Client: The target is large ribosomal subunit protein uL14 from Phytoplasma australiense.

Target sequence: MIQKNSRLVVADNSGAKEVLVIGILGGTRRRYANIGDVVVVAVKSGSGGTVKKHDVLKGVIVRSKSGIRHENGSYIKFYDNALVLLKEDLSIIGTRIFGPVVRELGKKFSKIVSLAQLVL

Starting minibinder: ERFRYSAELFDKDGNPVVEIVDESGRSLARITFDVRPLSPEETRRNIRRRLRRIKRQGPRVRLRIPPSEFFEEIYELFQ

Folding the sequences together gives this model.
Amino acid sequence: MIQKNSRLVVADNSGAKEVLVIGILGGTRRRYANIGDVVVVAVKSGSGGTVKKHDVLKGVIVRSKSGIRHENGSYIKFYDNALVLLKEDLSIIGTRIFGPVVRELGKKFSKIVSLAQLVL
Amino acid sequence: ERFRYSAELFDKDGNPVVEIVDESGRSLARITFDVRPLSPEETRRNIRRRLRRIKRQGPRVRLRIPPSEFFEEIYELFQ
Repeated sequence: MIQKNSRLVVADNSGAKEVLVIGILGGTRRRYANIGDVVVVAVKSGSGGTVKKHDVLKGVIVRSKSGIRHENGSYIKFYDNALVLLKEDLSIIGTRIFGPVVRELGKKFSKIVSLAQLVL
Repeated sequence: ERFRYSAELFDKDGNPVVEIVDESGRSLARITFDVRPLSPEETRRNIRRRLRRIKRQGPRVRLRIPPSEFFEEIYELFQ
């Protein structure tokens, strides 16, 4: 389960590589976040560029080990916990999305699904 | 062996699990189909639809499908 102090890999080319969750948005008393949720993160490492170490910004979770349930009762689990970093207007910072994402993400983040190399 | 069936392709409740792998054999994701809330026909259609959409995205994605009579009928569609 993704929660405060969880480490996530960055699935975009924004410059950040790994982030730490410091907040979860979208409701009171939220302890856990999953695919499609927006979180506040601190950048733990990166190669430089647009997003730098120690930056605090928002991101949307695109993969989780706990997975996501499809409306038909099927569910998809991933082998990592990953996010895509967002600007203040919730648009993506990067131009490339790495690894798989789920199709259900497209309802709120259609750009992420359109840029992804594999949509499950 | 790449084509061996294993218990890992069913969850602890006996639900079939399809594993999505890249060209190098690295596991990307697992899809568990909870067949209990669906009729057999509805289940077959939903599984076929989802797997076909994944497979259409190119030859770089392979599916490891559990050994069952139900999936044997579907498996041939994706070879």

Consultant: The structures, and every verdict on whether a change helps, hurts or preserves binding, are computed rather than measured.

Client: The first mutant changes the binder's E to M at position 19, N to Q at 46 and R to W at 50. On the target, E19 hydrogen-bonds to Y79, N46 touches N72, and R50 bonds to H70, E104 and the L120 backbone. Tighter or looser?

Consultant: Neither, really, by prediction, so the parent stays. M19 grazes Y79, Q46 loses contact, and W50 lies against target H70, N72, I76 and L120. That packing may offset the lost polar bonds.

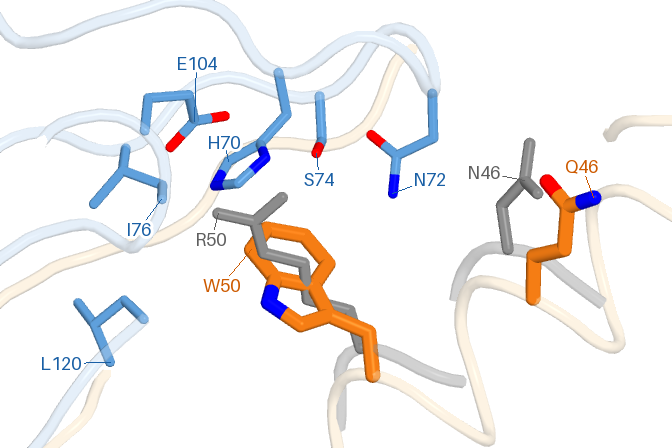
R to W at 50 and N to Q at 46 (old side chains gray, new orange), with target H70, N72, I76 and L120 in blue. Dashes in these pictures mark polar contacts in a single prediction; the discussion ignores those that don't recur across predictions.

Client: Binder strand residue A29 rests against target F78. What would you anticipate from A to Y at position 29?

Consultant: A predicted decline, with no reliable bound arrangement. The ring is probably too big for this site.

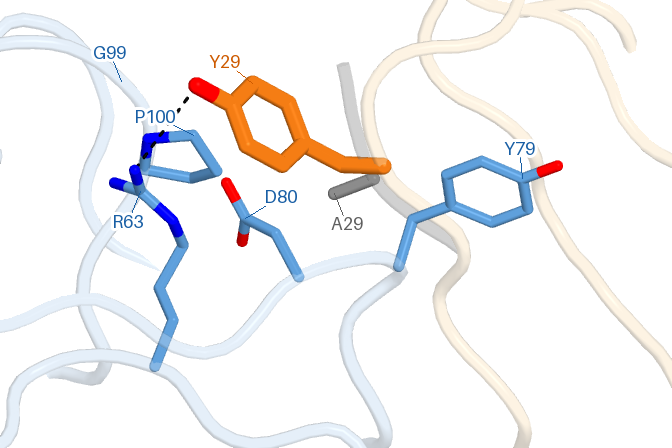
A to Y at 29, with the old binder overlaid on the new pose, near target Y79 and P100.

Client: Would I regret ordering A to I at position 29, beside target F78, with T to I at 32, whose backbone pairs with target Y75?

Consultant: Probably; predicted binding worsens and the placement is uncertain. Crowding at 29 would fit again, though either change could be responsible.

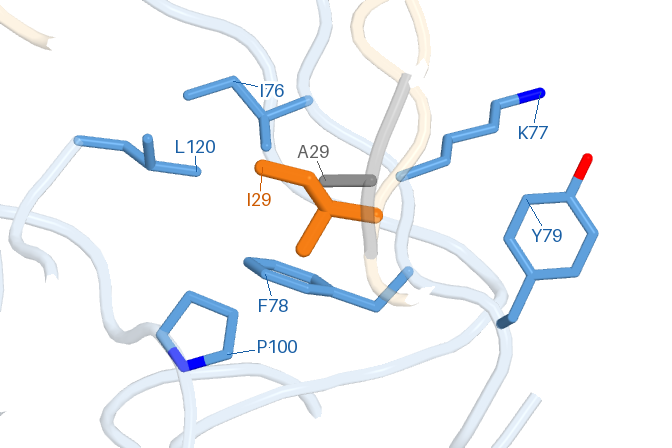
A to I at 29, with target I76, F78 and L120.

Client: Binder loop residue F10 has no lasting target contact. Is F to Y at position 10 better or worse?

Consultant: Neither; modelled binding looks about equal. Contacts appear elsewhere, but Y10 also stays clear of the target, so its hydroxyl presumably adds little. The parent stands.

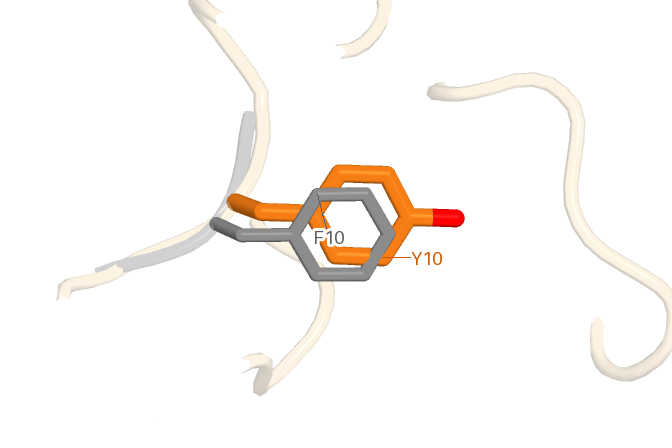
F to Y at 10, with no target residue close enough to draw.

Client: Binder R30 pairs backbones with target K77 and leans on Y79. With R to Y at position 30, gain, loss or no real change?

Consultant: No real change is predicted, so it isn't kept. Y30 touches both residues and retains the backbone bond, which needs no particular side chain.

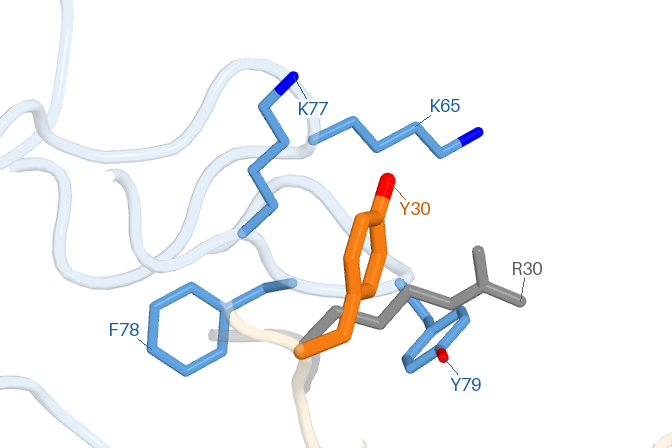
R to Y at 30, with target K77 and Y79.

Client: Next are E to M at position 19, L to V at 28 and L to T at 38. E19 bonds to target Y79, L28 skims target F78, Y79, P100 and L118, and L38 grazes target N72. Is this mutant worse?

Consultant: No, it's computed to be comparable, and the parent remains. M19 packs against Y79, V28 bonds to Y79's backbone and touches P100, and T38 sits free. Gains and losses may cancel.

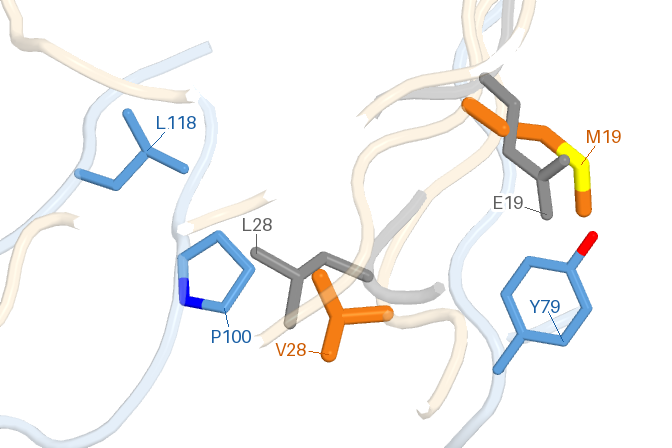
L to V at 28 and E to M at 19, with target Y79, P100 and L118.

Client: Binder loop residue S27 touches target Y79. Tighter or looser after S to T at position 27?

Consultant: Neither, in the prediction, so serine stays. T27 touches the same ring, and its extra methyl apparently adds little.

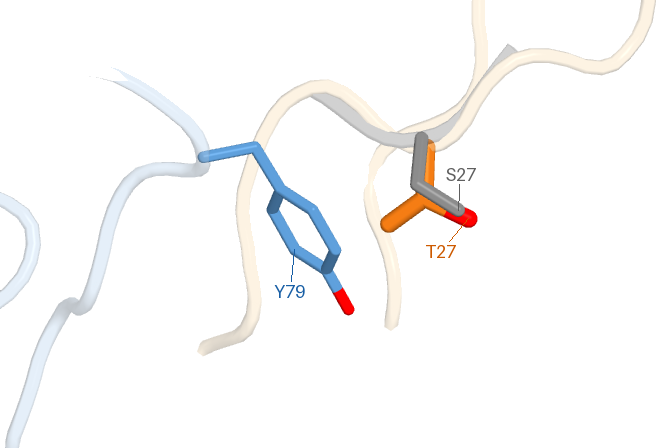
S to T at 27, with target Y79.

Client: What would you expect from R to D at position 30 and R to T at 50? R30 meets target K77 and Y79, and R50 holds target H70, E104 and L120.

Consultant: A predicted improvement, making this the new parent. D30 keeps the backbone pairing and adds a hydrogen bond to Y79, while T50 bonds to target N72. Binder L28 and N46 gain bonds to the backbones of Y79 and N72, respectively. An acid may suit K77's positive neighbourhood, but neither change is isolated.

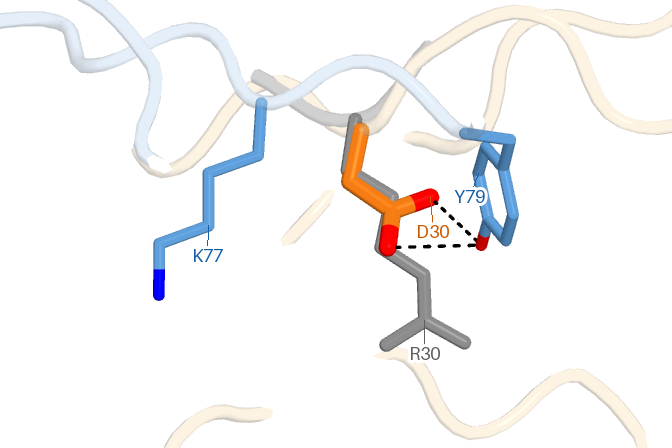
R to D at 30, with target K77 and Y79.

Client: Would I regret D to R at position 30 with T to Q at 50, replacing those partners of target Y79 and N72?

Consultant: Probably; computed binding gets worse. Q50 bonds to target H70, N72 and S74, but position 30 loses its Y79 hydrogen bond, and binder L28 and N46 lose their new backbone bonds. Those may matter more than what glutamine adds.

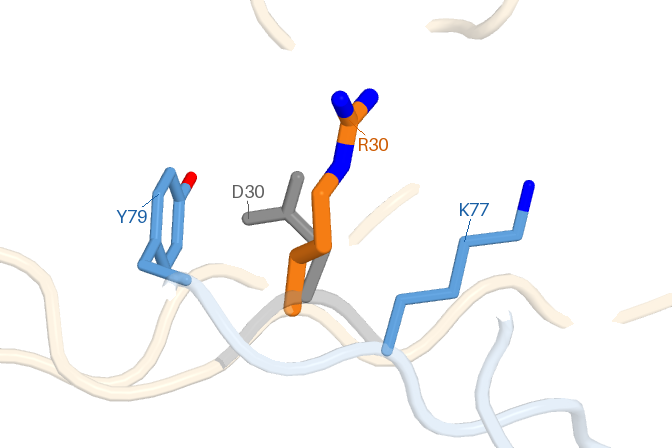
D to R at 30, with target K77 and Y79.

Client: In the binder's loops, take A to P at position 7, S to P at 27 and P to R at 37. Only S27 has a steady contact, with target Y79. Better or worse?

Consultant: Better, as modelled, and this becomes the parent. P27 still touches Y79, P7 stays off the target, and R37 approaches the like-charged target R69. Binder E19 and I20 regain target Y79 and L120, though L28 leaves target P100. The prolines may stiffen their loops helpfully, but the credit can't be divided.

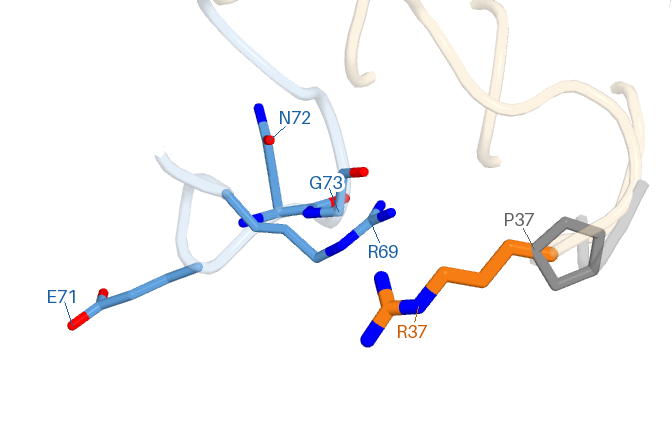
P to R at 37, with target R69, E71 and N72.

Client: Say we make D to R at position 30, beside target K77 and Y79, and R to E at 53, which presses against the like-charged target R103. Gain, loss or no real change?

Consultant: A slight predicted loss. E53 forms a salt bridge with R103 and R30 keeps the existing contacts, but binder T50 lets go of target N72, and I54 of target L120. Those losses may outweigh the bridge.

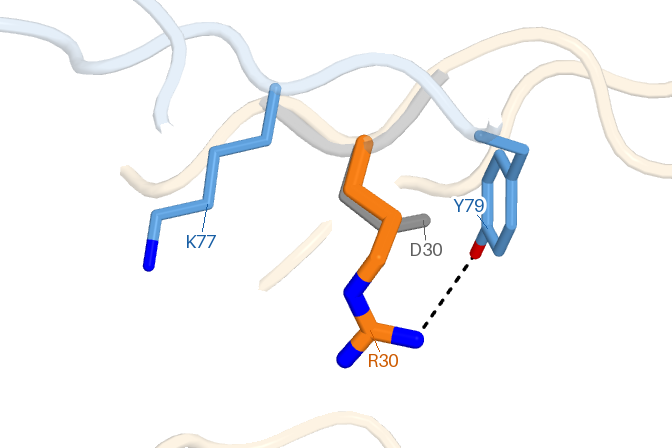
D to R at 30, with target K77 and Y79.

Client: Now F to S at position 33, R to Y at 37 and T to H at 50. F33 rests on target S74, R37 is near target R69, and T50 bonds to target N72. Is this worse than the parent?

Consultant: Yes, far worse by prediction, with no dependable placement to inspect. Removing the ring just past the pairing strand might contribute, but any of these changes could be responsible.

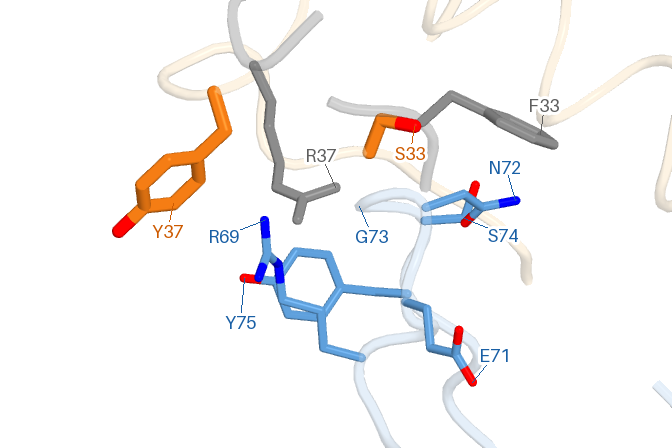
R to Y at 37 and F to S at 33, with target R69, N72 and S74.

Client: Tighter or looser after S to R at position 24, D to R at 30 and I to V at 54? S24 has no steady partner, D30 meets target K77 and Y79, and I54 touches target L120.

Consultant: Neither, really, in the model, so the parent holds. R24 stays free, R30 loses the Y79 hydrogen bond, and V54 still reaches L120. A new bond from binder R53 to L120's backbone may compensate.

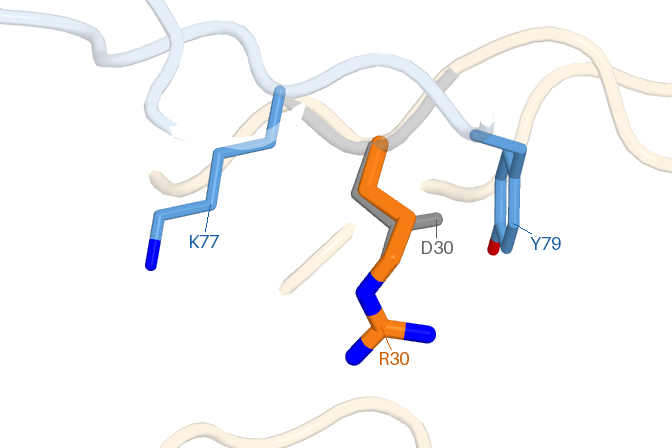
D to R at 30, with target K77 and Y79.

Client: What would you anticipate from P to A at position 7, P to S at 27 and D to R at 30? P7 is off the interface, P27 touches target Y79, and D30 meets both Y79 and target K77.

Consultant: A predicted decline. Those contacts survive, but R30 brings its positive charge near K77. Repulsion, floppier loops or both could explain it.

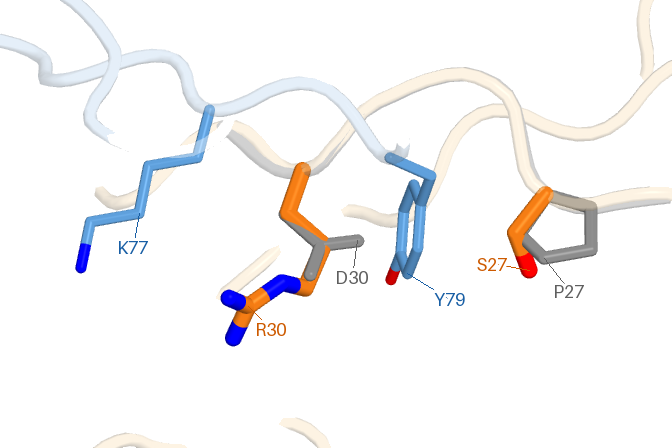
D to R at 30 and P to S at 27, with target K77 and Y79.

Client: Would I regret K to L at position 55 and G to M at 58? Neither binder residue steadily contacts the target.

Consultant: Not really; expected binding is unchanged, and the parent stays. Binder R60 picks up target Q117, but both new side chains remain unengaged, probably leaving their hydrophobic surface unused.

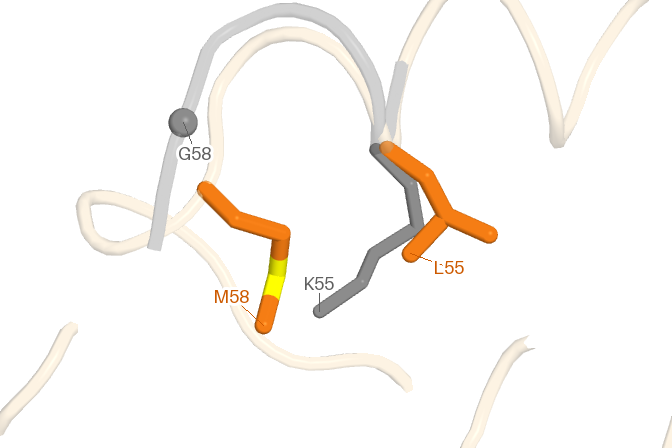
K to L at 55 and G to M at 58, with no target residue close enough to draw.

Client: Binder R37 sits near target R69. Does R to H at position 37 leave binding better or worse?

Consultant: Slightly better, by prediction, and it becomes the parent. H37 has no stable contact, and binder T50 loses its bond to target N72. Mostly neutral histidine likely eases repulsion from R69.

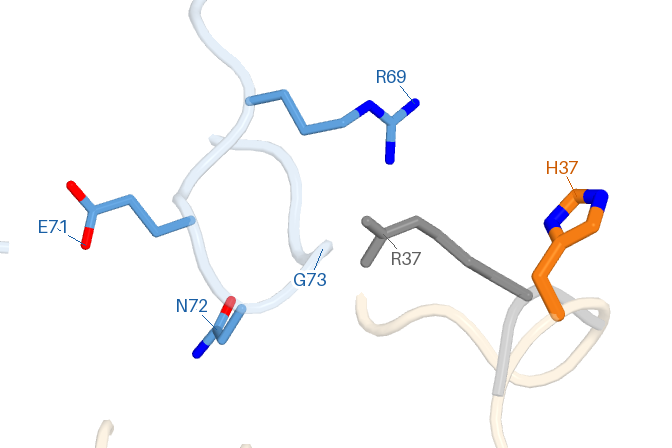
R to H at 37, with target R69, E71 and N72.

Client: Say we combine D to R at position 30 with N to L at 46. D30 bonds to target K77 and Y79, and helix residue N46 to target N72's backbone. Gain, loss or no real change?

Consultant: A large predicted loss. L46 touches N72, but its side chain cannot hydrogen-bond. R30 keeps the K77 pairing, yet both it and binder L28 lack their Y79 bonds. Weakening strand and helix contacts together may explain the size.

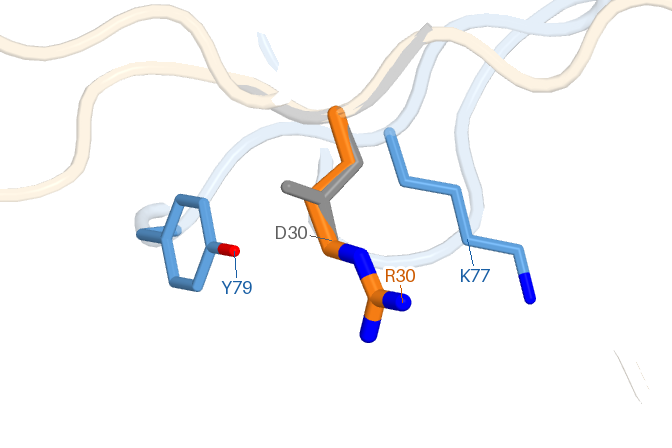
D to R at 30, with target K77 and Y79.

Client: Is I to V at position 54 alone, where the binder's helix meets target L120, worse than the parent?

Consultant: Yes, far worse as computed. V54 only brushes target L118 and L120, while binder E19 and L28 lose bonds to target Y79, and N46 to target N72. Isoleucine's extra carbon may help seat the helix. Still, valine is tolerated in the earlier combination, so the effect seems to depend on context in ways the contacts don't fully explain.

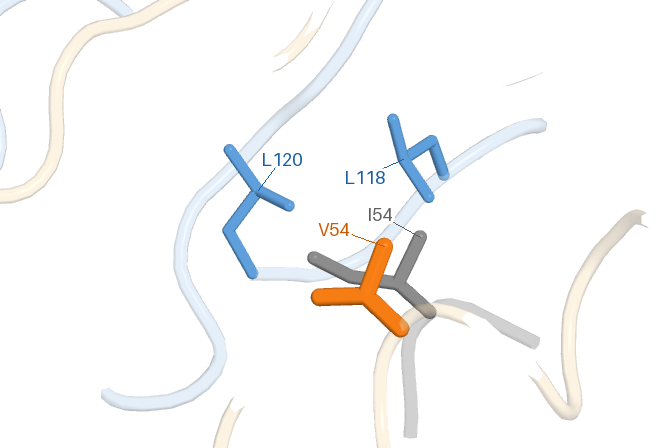
I to V at 54, with target L118 and L120.

Client: Tighter or looser after R to H at position 53, Q to W at 57 and R to N at 60? R53 touches target R103, Q57 lies on target L118 and V119 and bonds to V119's backbone, and R60 grazes target Q117.

Consultant: Looser, the prediction says. H53 hardly reaches R103 and N60 is unengaged. W57 meets target L118 and L120 without the backbone bond, and binder I54 loses L120. Tryptophan may displace it, though that change isn't isolated.

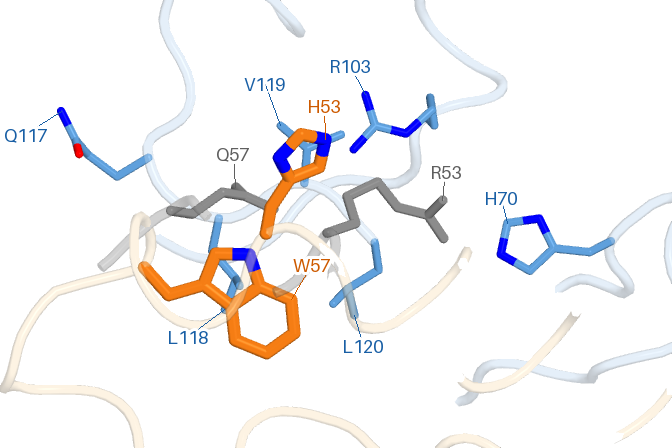
Q to W at 57 and R to H at 53, with target R103, L118, V119 and L120.

Client: Which design comes out best?

Consultant: The one carrying P7, P27, D30, H37 and T50, predicted to bind far better than the start: ERFRYSPELFDKDGNPVVEIVDESGRPLADITFDVRHLSPEETRRNIRRTLRRIKRQGPRVRLRIPPSEFFEEIYELFQ

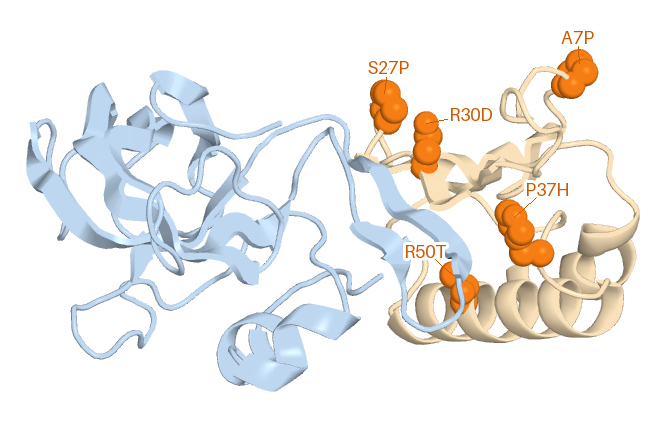
The final complex, with the target pale blue, the binder pale orange and side chains that differ from the start as orange spheres.

Client: So what does this target want from a binder?

Consultant: The predictions favor a strand whose positions 28, 30 and 32 pair backbones with target Y79, K77 and Y75. Along it, they favor small A29 against target F78 and retain hydrophobic I31 and F33 against target I76 and S74. Binder E19, P27 and D30 surround Y79 with hydrogen bonds and packing. On the helix, they favor amides at 46 and 57 for the backbones of target N72 and V119, and isoleucine at 54, joining binder I20 on target L120. D30, T50 and the prolines earn their support only in combinations.

They lean against bulk at 29, a shorter side chain at 54, hydrophobic replacements for those amides, and positive charge near target R69 or, less certainly, K77.